# Side-chain swaps in an antibody Fv designed against a sporulation related domain protein

The target was a sporulation related domain protein from Calidithermus terrae.

Target sequence: MARGFAGAQVYRGARPAAQPAQPAPQAQPSAAPRYVQVGAFKTQASADALLEKLRSEGLPVVLVKDGSLLKVRVGPLGEGREEVVARLKALGLPTLAVP

Starting Fv, numbered sequentially along each chain: VH: DVQLKQSGPGLVQPSQSLSITCTVSGFSLTDDDVHWVRQSPGKGLEWLGVIKDDGSTDYNAAFISRLTISKDNSKSQVFFKMNSLQANDTGIYYCGREVQVTLSIYWGQGTSVTVSS VL: DIQMTQTTSSLSASLGDRVTISCRASQDIGDALNWYQQKPDGTVKLLIYYASRLQSGVPSRFSGSGSGTDYSLTISNLEQEDIATYFCQQSVTDALTFGGGTKLEIK

Computed backbone of the complex, before any changes:
């Protein structure tokens, strides 16, 4: 409840923050990212050429409208993620792994 | 390696024009947008305008009457020209490359501009 | 326009402290949020992009979190070189907007 205030909870100076150093169990392997974002566009028109290019490659395209952004993602991906990423990079596309 | 290198500093007299050239390397101006931002003591960081990958521009309404942004893709240069400078235009002017997929921005080193009264 | 608010304009902390700087957007910005470090000489360095992604070459003691309208930058284990002003910035629209900045001093 009171941990990490919104705002600038900084130093509450006198508060020792030394958590017990008992090593936590290794975090569970996080699920591999299931999508690769290849574009974030401020208008639909600016995304159209990328969308056509991805569909012509036979890649599974997902559009995510997030506020005023249109995010272009490839996925969901499983075992073949590395091959898909390599293909996207060969097409000259930057890639951003997302869950 | 991405770099944005800005032309040198300026002492500008009131009512004169400011010109800054941003020379880029490590990316193509046909792939990413370039923004212009300034920092002034009174207003902090303030967006001035953008020239997009396709050459279209958009400007902050407060500056549109006196600001022109243009580029030469083959020279990897973006040009900033602002007319009619006044004392409150004193500040540091930056160009910045926005990466389309991540929306991250890489900044030039800044151009310090002083408008003496 | 999308307003970006950093509620703390300055703070003072000790070496080794953990600090968290908050940034609030006036509307959902879809993780299109960057954090910058501005050194006293005016140079601006990208620290965090897309709300939580660490820029290459930035020490892992920097991290970003949040979503929607509420975002935070955390600096753990403060070092002397972290004396700087920190800005958040949204890239949802071409008309970029910035938080007012948070000046960090080491006491």
């Amino acid at each position: 409840m009171a941990r990490g205030f919104a705002g600038a909870q900084v130093y509450r100076g006198a508060r020792p923050a030394a958590q017990p150093a008992q090593p936590a169990p290794q975090a569970q392997p996080s699920a591999a990212p299931r999508y690769v974002q290849v574009g974030a566009f401020k208008t639909q028109a600016s995304a159209d050429a990328l969308l056509e290019k991805l569909r012509s490659e036979g890649l599974p395209v997902v559009l995510v409208k997030d506020g005023s952004l249109l995010k272009v993602r490839v996925g969901p991906l499983g075992e073949g993620r590395e091959e898909v990423v390599a293909r996207l990079k060969a097409l000259g596309l930057p890639t951003l792994a997302v869950p | 390696d991405v770099q944005l290198k800005q032309s040198g500093p300026g002492l500008v007299q009131p009512s004169q024009s400011l010109s800054i050239t941003c020379t880029v390397s490590g990316f193509s101006l046909t792939d990413d947008d370039v923004h212009w931002v300034r920092q002034s003591p009174g207003k902090g960081l303030e967006w001035l305008g953008v020239i997009k990958d396709d050459g279209s521009t958009d400007y902050n309404a407060a500056f549109i009457s006196r600001l022109t942004i243009s580029k030469d893709n083959s020279k990897s240069q973006v040009f900033f020209k602002m007319n009619s400078l006044q004392a409150n235009d004193t500040g540091i002017y930056y160009c910045g490359r926005e990466v389309q997929v991540t929306l991250s921005i890489y900044w030039g080193q800044g151009t310090s501009v002083t408008v003496s009264s | 326009d999308i307003q970006m608010t950093q509620t703390t304009s300055s703070l003072s902390a000790s070496l080794g402290d953990r600090v968290t700087i908050s940034c609030r957007a006036s509307q959902d910005i879809g993780d299109a949020l960057n954090w910058y470090q501005q050194k006293p000489d005016g140079t601006v360095k990208l620290l965090i992009y897309y709300a939580s992604r660490l820029q290459s070459g930035v020490p892992s003691r920097f991290s970003g979190s949040g979503s929607g309208t509420d975002y935070s930058l955390t600096i753990s284990n403060l070092e002397q070189e972290d004396i700087a002003t920190y800005f958040c910035q949204q890239s949802v629209t071409d008309a970029l907007t910035f938080g007012g900045g948070t000046k960090l001093e080491i006491k």

All structures and effects described here were obtained by computation, and none was measured in an experiment.

## Trial 1: L:R53K/D94E

Both swaps lay in the light chain (L:, with H: for the heavy chain and no prefix for the target). L:Arg53 in CDR-L2 rested against Leu96 and hydrogen-bonded to the Ala97 backbone, while L:Asp94 in CDR-L3 formed a salt bridge with Lys42.

Predicted binding weakened relative to the starting design, which remained the baseline, or best design so far. The variant could not be placed reliably on the target. Both charges were conserved, so side-chain shape or reach probably mattered at one or both sites.

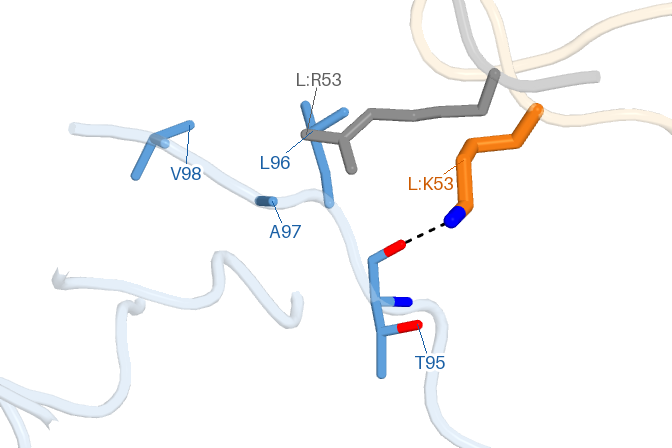
L:R53K near Leu96 and Ala97, with the old side chain in gray, the new one in orange and target residues in blue. The close-ups each come from a single predicted structure, whose polar contacts are dashed; the text goes by what most predictions agree on, which may be fewer bonds.

## Trial 2: L:I29V/V92P

L:Ile29 in CDR-L1 grazed Leu69, and L:Val92 in CDR-L3 lay against Ser68 and Leu69.

Under these swaps, computed affinity went down, and neither was kept. No dependable complex emerged. Proline may have distorted CDR-L3, or the shorter valine may have supported CDR-L1 less well.

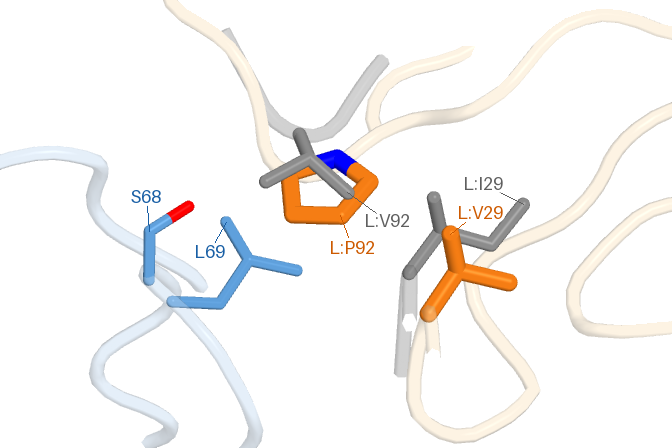
L:I29V/V92P overlaid on the earlier pose, beside Ser68 and Leu69.

## Trial 3: H:V101Y/L103Y

In CDR-H3, H:Val101 contacted Val38, Gly39 and Pro94, and H:Leu103 contacted Ala40 and Leu69.

With both tyrosines in place, affinity was expected to decrease sharply, and the baseline stood. The binding arrangement became uncertain. At least one ring was probably too bulky for a site that had held a smaller aliphatic group.

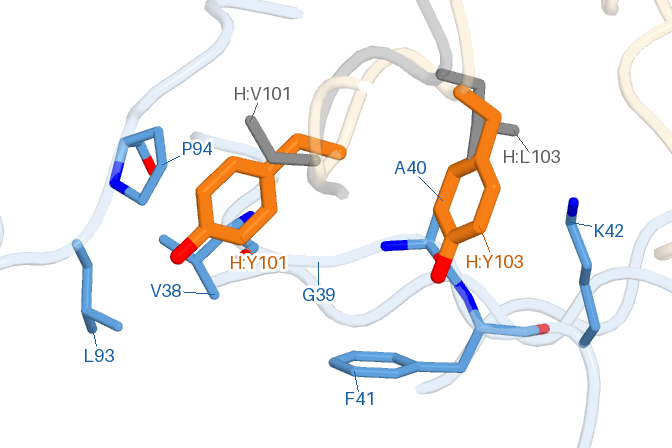
H:V101Y/L103Y overlaid on the earlier pose, near Val38, Gly39, Ala40 and Pro94.

## Trial 4: L:G30R/S91G

The backbone of L:Gly30 in CDR-L1 hydrogen-bonded to Lys71, and that of L:Ser91 in CDR-L3 to Lys42.

This variant was predicted to bind more loosely and was dropped. Its contacts could not be assigned. Arginine may have been repelled by Lys71, or glycine may have made CDR-L3 too flexible.

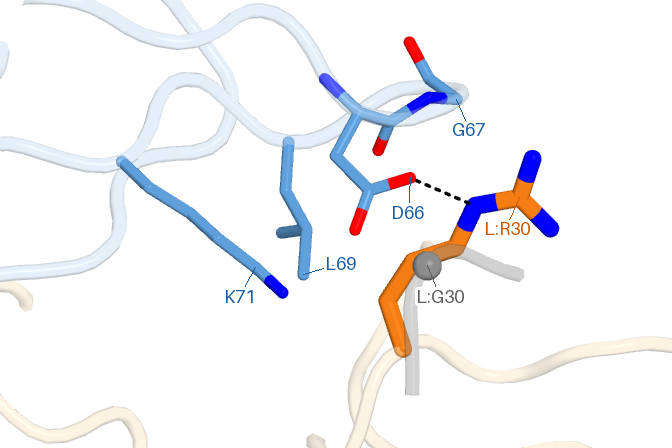
L:G30R near Asp66, Leu69 and Lys71.

## Trial 5: H:V101S

This swap put a small hydroxyl side chain in place of H:Val101, which sat against Val38, Gly39 and Pro94.

Serine left the Fv a weaker binder in the prediction, so valine stayed. No reliable pose was found, but the loss suggested that this nonpolar patch needed the coverage of valine's methyl groups.

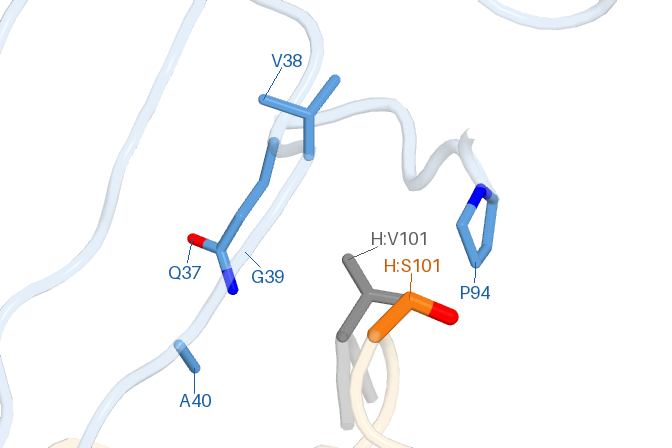
H:V101S overlaid on the earlier pose, near Val38, Gly39 and Pro94.

## Trial 6: L:G30P/Y49R

L:Gly30 offered only its backbone hydrogen bond to Lys71, and the framework residue L:Tyr49 made marginal contact with Leu96.

Predicted binding improved, and the variant became the baseline. L:Pro30 kept the bond to Lys71 and settled against Asp66 and Leu69, whereas L:Arg49 still only brushed Leu96. In CDR-H3, H:Val101 lost contact with Gly39 but reached Thr95 and gained a backbone hydrogen bond to Gln37, and H:Thr102 met Leu96.

Proline may have helped by adding nonpolar surface and stiffening its loop, although neither swap was tested alone.

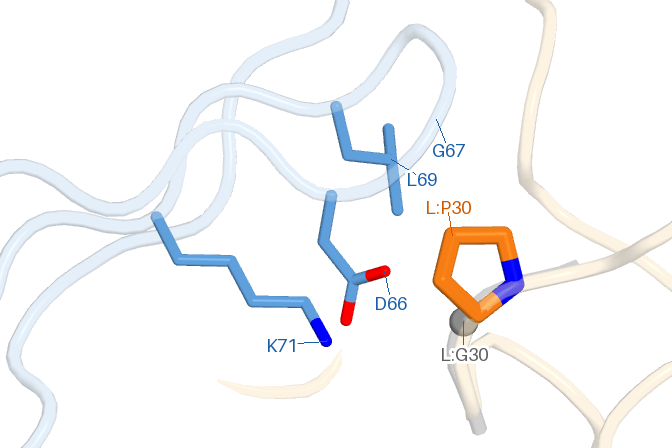
L:G30P near Asp66, Leu69 and Lys71.

## Trial 7: H:T102Q

H:Thr102 in CDR-H3 lay against Leu96 in the new baseline.

Under the swap to glutamine, computed affinity went down steeply, and threonine was retained. The complex could not be modelled with confidence. A long, flexible polar side chain probably could not reproduce the close fit of a short, branched one against leucine.

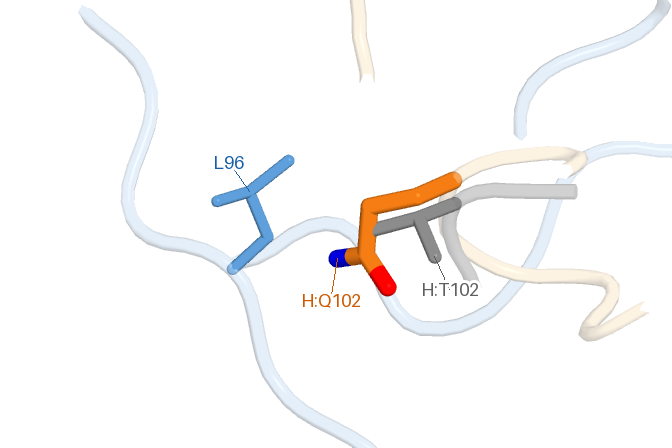
H:T102Q beside Leu96.

## Trial 8: L:V92A

In the current baseline, L:Val92 made only glancing contact with Lys42, Ser68 and Leu69.

With alanine there, affinity was expected to increase, and the swap was carried forward. The backbone of L:Ala92 hydrogen-bonded to Ser68. Trimming an underused side chain probably let the loop approach the target, without the backbone restriction of the proline tried earlier.

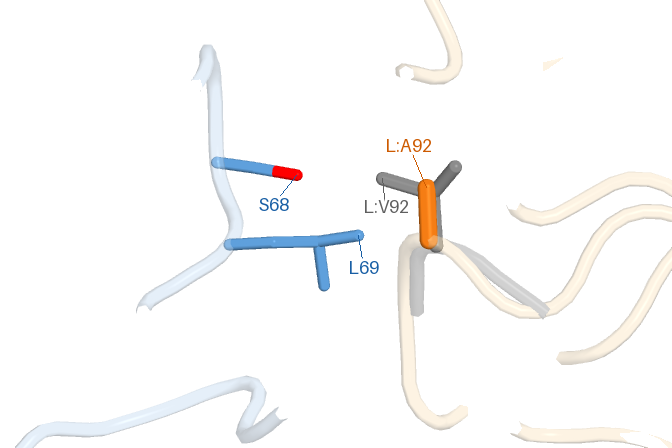
L:V92A beside Ser68 and Leu69.

## Trial 9: H:V101H

H:Val101 now contacted Val38, Pro94 and Thr95, and its backbone hydrogen-bonded to Gln37.

The histidine variant was predicted to bind far more loosely and was discarded. It had no well-defined pose. Together with the serine and tyrosine variants, this suggested a site suited to a compact nonpolar group and intolerant of polarity or bulk.

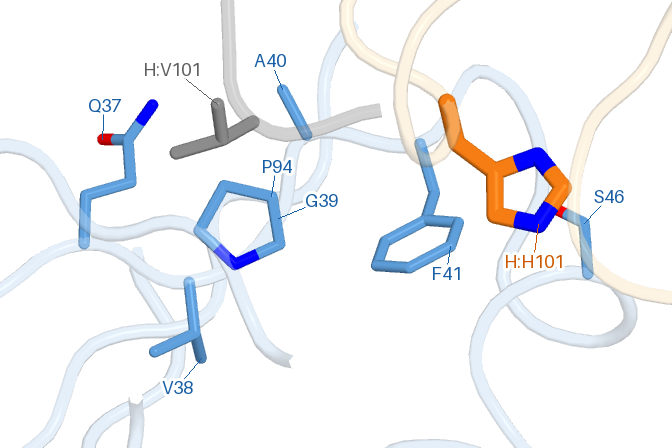
H:V101H overlaid on the earlier pose, near Gln37, Val38 and Pro94.

## Trial 10: L:A92S

This swap added a hydroxyl to L:Ala92, whose backbone hydrogen-bonded to Ser68.

Serine left the Fv about as good a predicted binder as before, and the baseline kept alanine. L:Ser92 preserved the bond and added contact with Leu69, to no evident benefit. Small size and the backbone interaction seemed to matter more than polarity here.

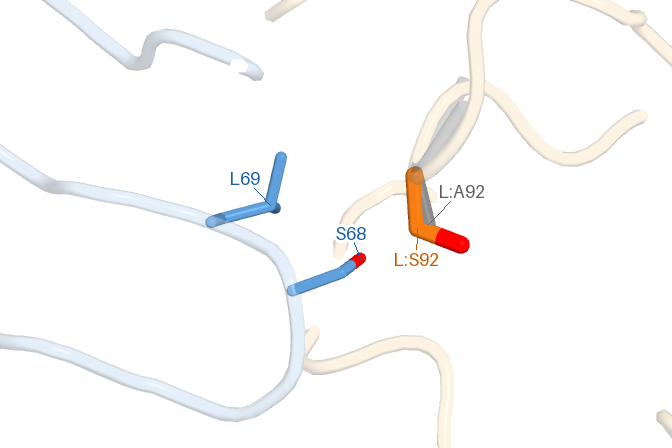
L:A92S beside Ser68 and Leu69.

## Trial 11: H:L103F/L:R53E

H:Leu103 lay against Ala40, Lys42 and Leu69. L:Arg53 still contacted Leu96 and bonded to the Ala97 backbone.

Predicted binding weakened greatly relative to the baseline, and neither swap was kept. No trustworthy structure was available to explain the loss. Phenylalanine may have crowded its site, as tyrosine might have earlier, while glutamate could not replace arginine as a hydrogen-bond donor.

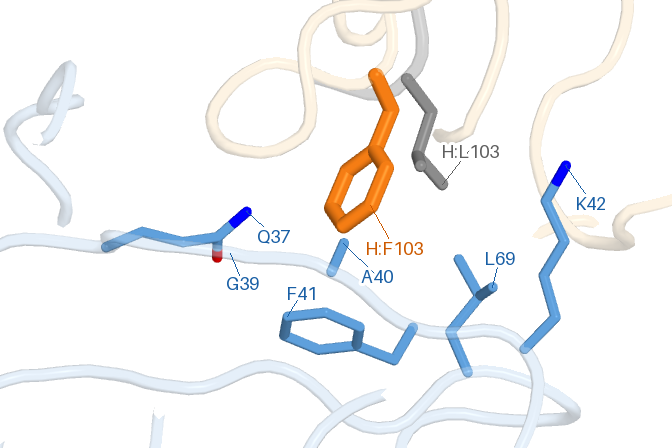
H:L103F overlaid on the earlier pose, near Ala40, Lys42 and Leu69.

## Trial 12: L:A32V

L:Ala32 in CDR-L1 only just reached Leu69.

Under the swap to valine, computed affinity went up, giving a new baseline. L:Val32 made firm contact with Leu69, probably filling spare room beside that hydrophobic side chain. Elsewhere, H:Leu103 lost contact with Lys42, and L:Asp28 no longer lay close to Asp66, which may have eased repulsion between their negative charges.

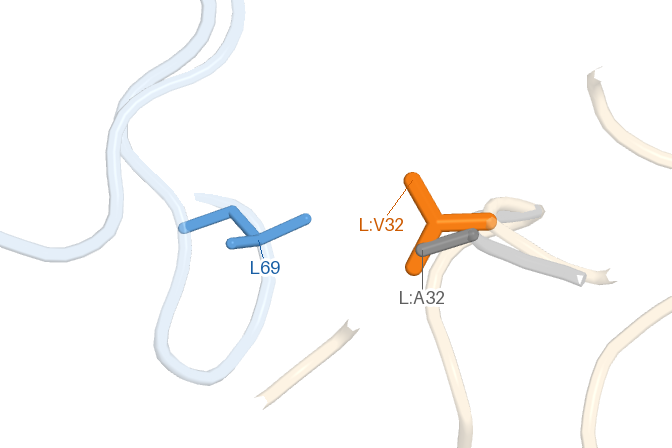
L:A32V beside Leu69.

## Trial 13: L:D31Y

L:Asp31 in CDR-L1 made only slight contact with Lys71.

With tyrosine in its place, affinity was expected to decrease substantially, and the baseline stood. The variant's placement was uncertain, and so slight an original contact did not explain the size of the loss. Aspartate may have supported the loop's shape or attracted Lys71 at a distance.

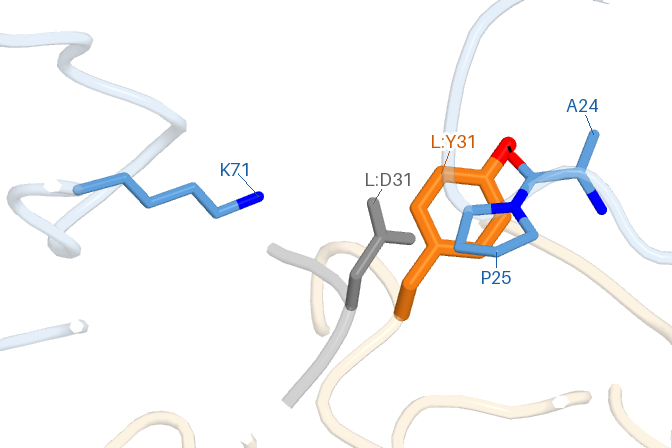
L:D31Y with Ala24, Pro25 and Lys71.

## Trial 14: L:R53W

Tryptophan replaced L:Arg53, the CDR-L2 residue that lay along Leu96 and hydrogen-bonded to the Ala97 backbone.

The variant was predicted to bind much more loosely and was set aside. No convincing binding mode emerged. A rigid indole probably could not match the way arginine combined a flexible nonpolar stem with a hydrogen-bonding tip.

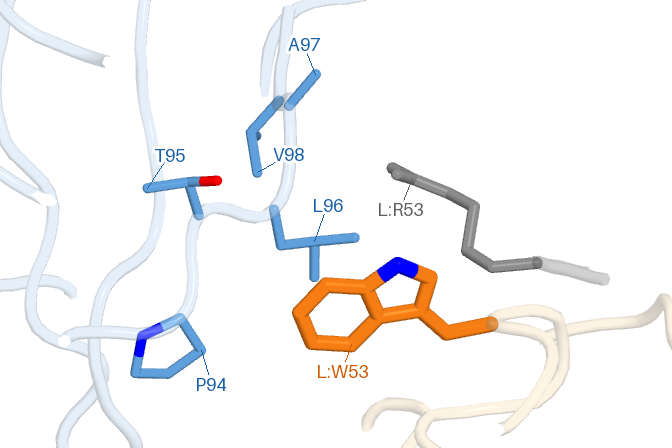
L:R53W near Thr95, Leu96 and Ala97.

## Trial 15: L:Y50W

L:Tyr50 in CDR-L2 hydrogen-bonded to Gln37 and Lys71 and rested against Leu96.

Tryptophan left the Fv a weaker predicted binder, so tyrosine stayed. L:Trp50 contacted Gln37, Ala40, Lys71 and Leu96, but the hydrogen bonds were gone. L:Pro30 also lost contact with Leu69, and L:Asp28 again lay near the like-charged Asp66. Broader packing apparently did not compensate for the lost hydroxyl and the changes at CDR-L1.

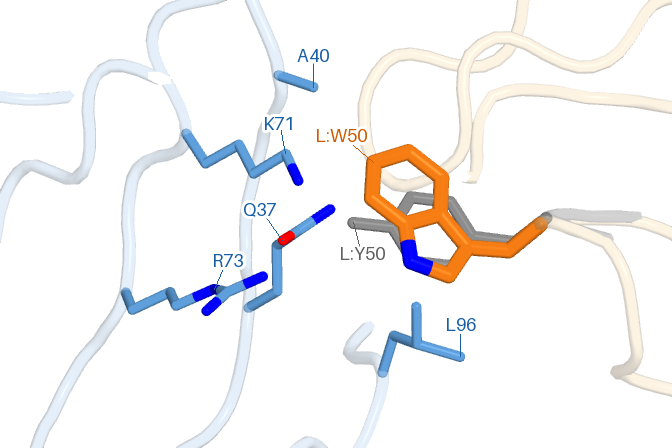
L:Y50W among Gln37, Ala40, Lys71 and Leu96.

## Trial 16: L:R49Q/R53K

L:Arg49 skimmed Leu96, while L:Arg53 lay firmly against it and bonded to the Ala97 backbone.

Predicted binding weakened relative to the baseline, and both arginines were retained. L:Gln49 made no consistent target contact, and L:Lys53 still touched Leu96 but lacked the bond to Ala97. That missing bond was a plausible cause, consistent with the other variants at L:Arg53, although L:R49Q may also have contributed.

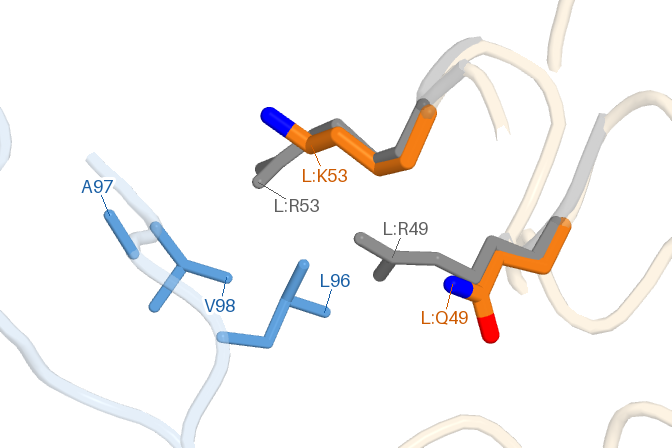
L:R49Q/R53K near Leu96, Ala97 and Val98.

## The design with L:G30P/A32V/Y49R/V92A

The best design overall came from trial 12 and combined L:G30P/A32V/Y49R/V92A with an unchanged heavy chain. It was predicted to bind far better than the starting Fv, and its interface was modelled with confidence.

Final sequence: VH: DVQLKQSGPGLVQPSQSLSITCTVSGFSLTDDDVHWVRQSPGKGLEWLGVIKDDGSTDYNAAFISRLTISKDNSKSQVFFKMNSLQANDTGIYYCGREVQVTLSIYWGQGTSVTVSS VL: DIQMTQTTSSLSASLGDRVTISCRASQDIPDVLNWYQQKPDGTVKLLIRYASRLQSGVPSRFSGSGSGTDYSLTISNLEQEDIATYFCQQSATDALTFGGGTKLEIK

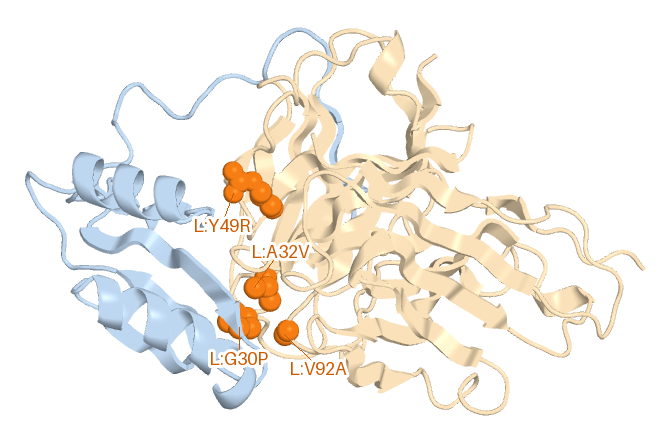
The whole final complex, with the target in pale blue, the binder in pale orange and the side chains that differ from the start as orange spheres.

## What the predictions favored

The modelled interface extended beyond the CDRs. Light-chain framework residues L:Arg18, L:Thr20 and L:Ser22 paired backbone to backbone with Tyr11, Gln9 and Gly7, while L:Leu11, L:Ala13 and L:Val19 covered Val10 and L:Asp17 formed a salt bridge with Arg12. No trial probed these positions, nor H:Gln100, which engaged Ala40 and Phe41. Lys42 was met by the acidic H:Glu98 and L:Asp94, of which only the latter was varied, and only in a pair.

In CDR-H3, the predictions favored modest, branched side chains: H:Val101 against Val38 and Pro94, H:Thr102 against Leu96, and H:Leu103 against Ala40 and Leu69. In CDR-L2, they favored residues that both covered Leu96 and made hydrogen bonds, L:Tyr50 to Gln37 and Lys71 and L:Arg53 to Ala97. Around Leu69, they favored small nonpolar additions, namely L:Val32 and L:Pro30 (introduced with L:Arg49), along with alanine or serine at L:92, where the backbone bonded to Ser68.

They disfavored aromatic rings in place of H:Val101, H:Leu103 or L:Asp31, serine at H:101, glutamine at H:102, tryptophan at L:50 and every replacement tried for L:Arg53, although the evidence at H:103 and much of that at L:53 came from paired swaps. Overall, the predictions favored small adjustments of fit that preserved existing hydrogen bonds over the addition of bulky rings.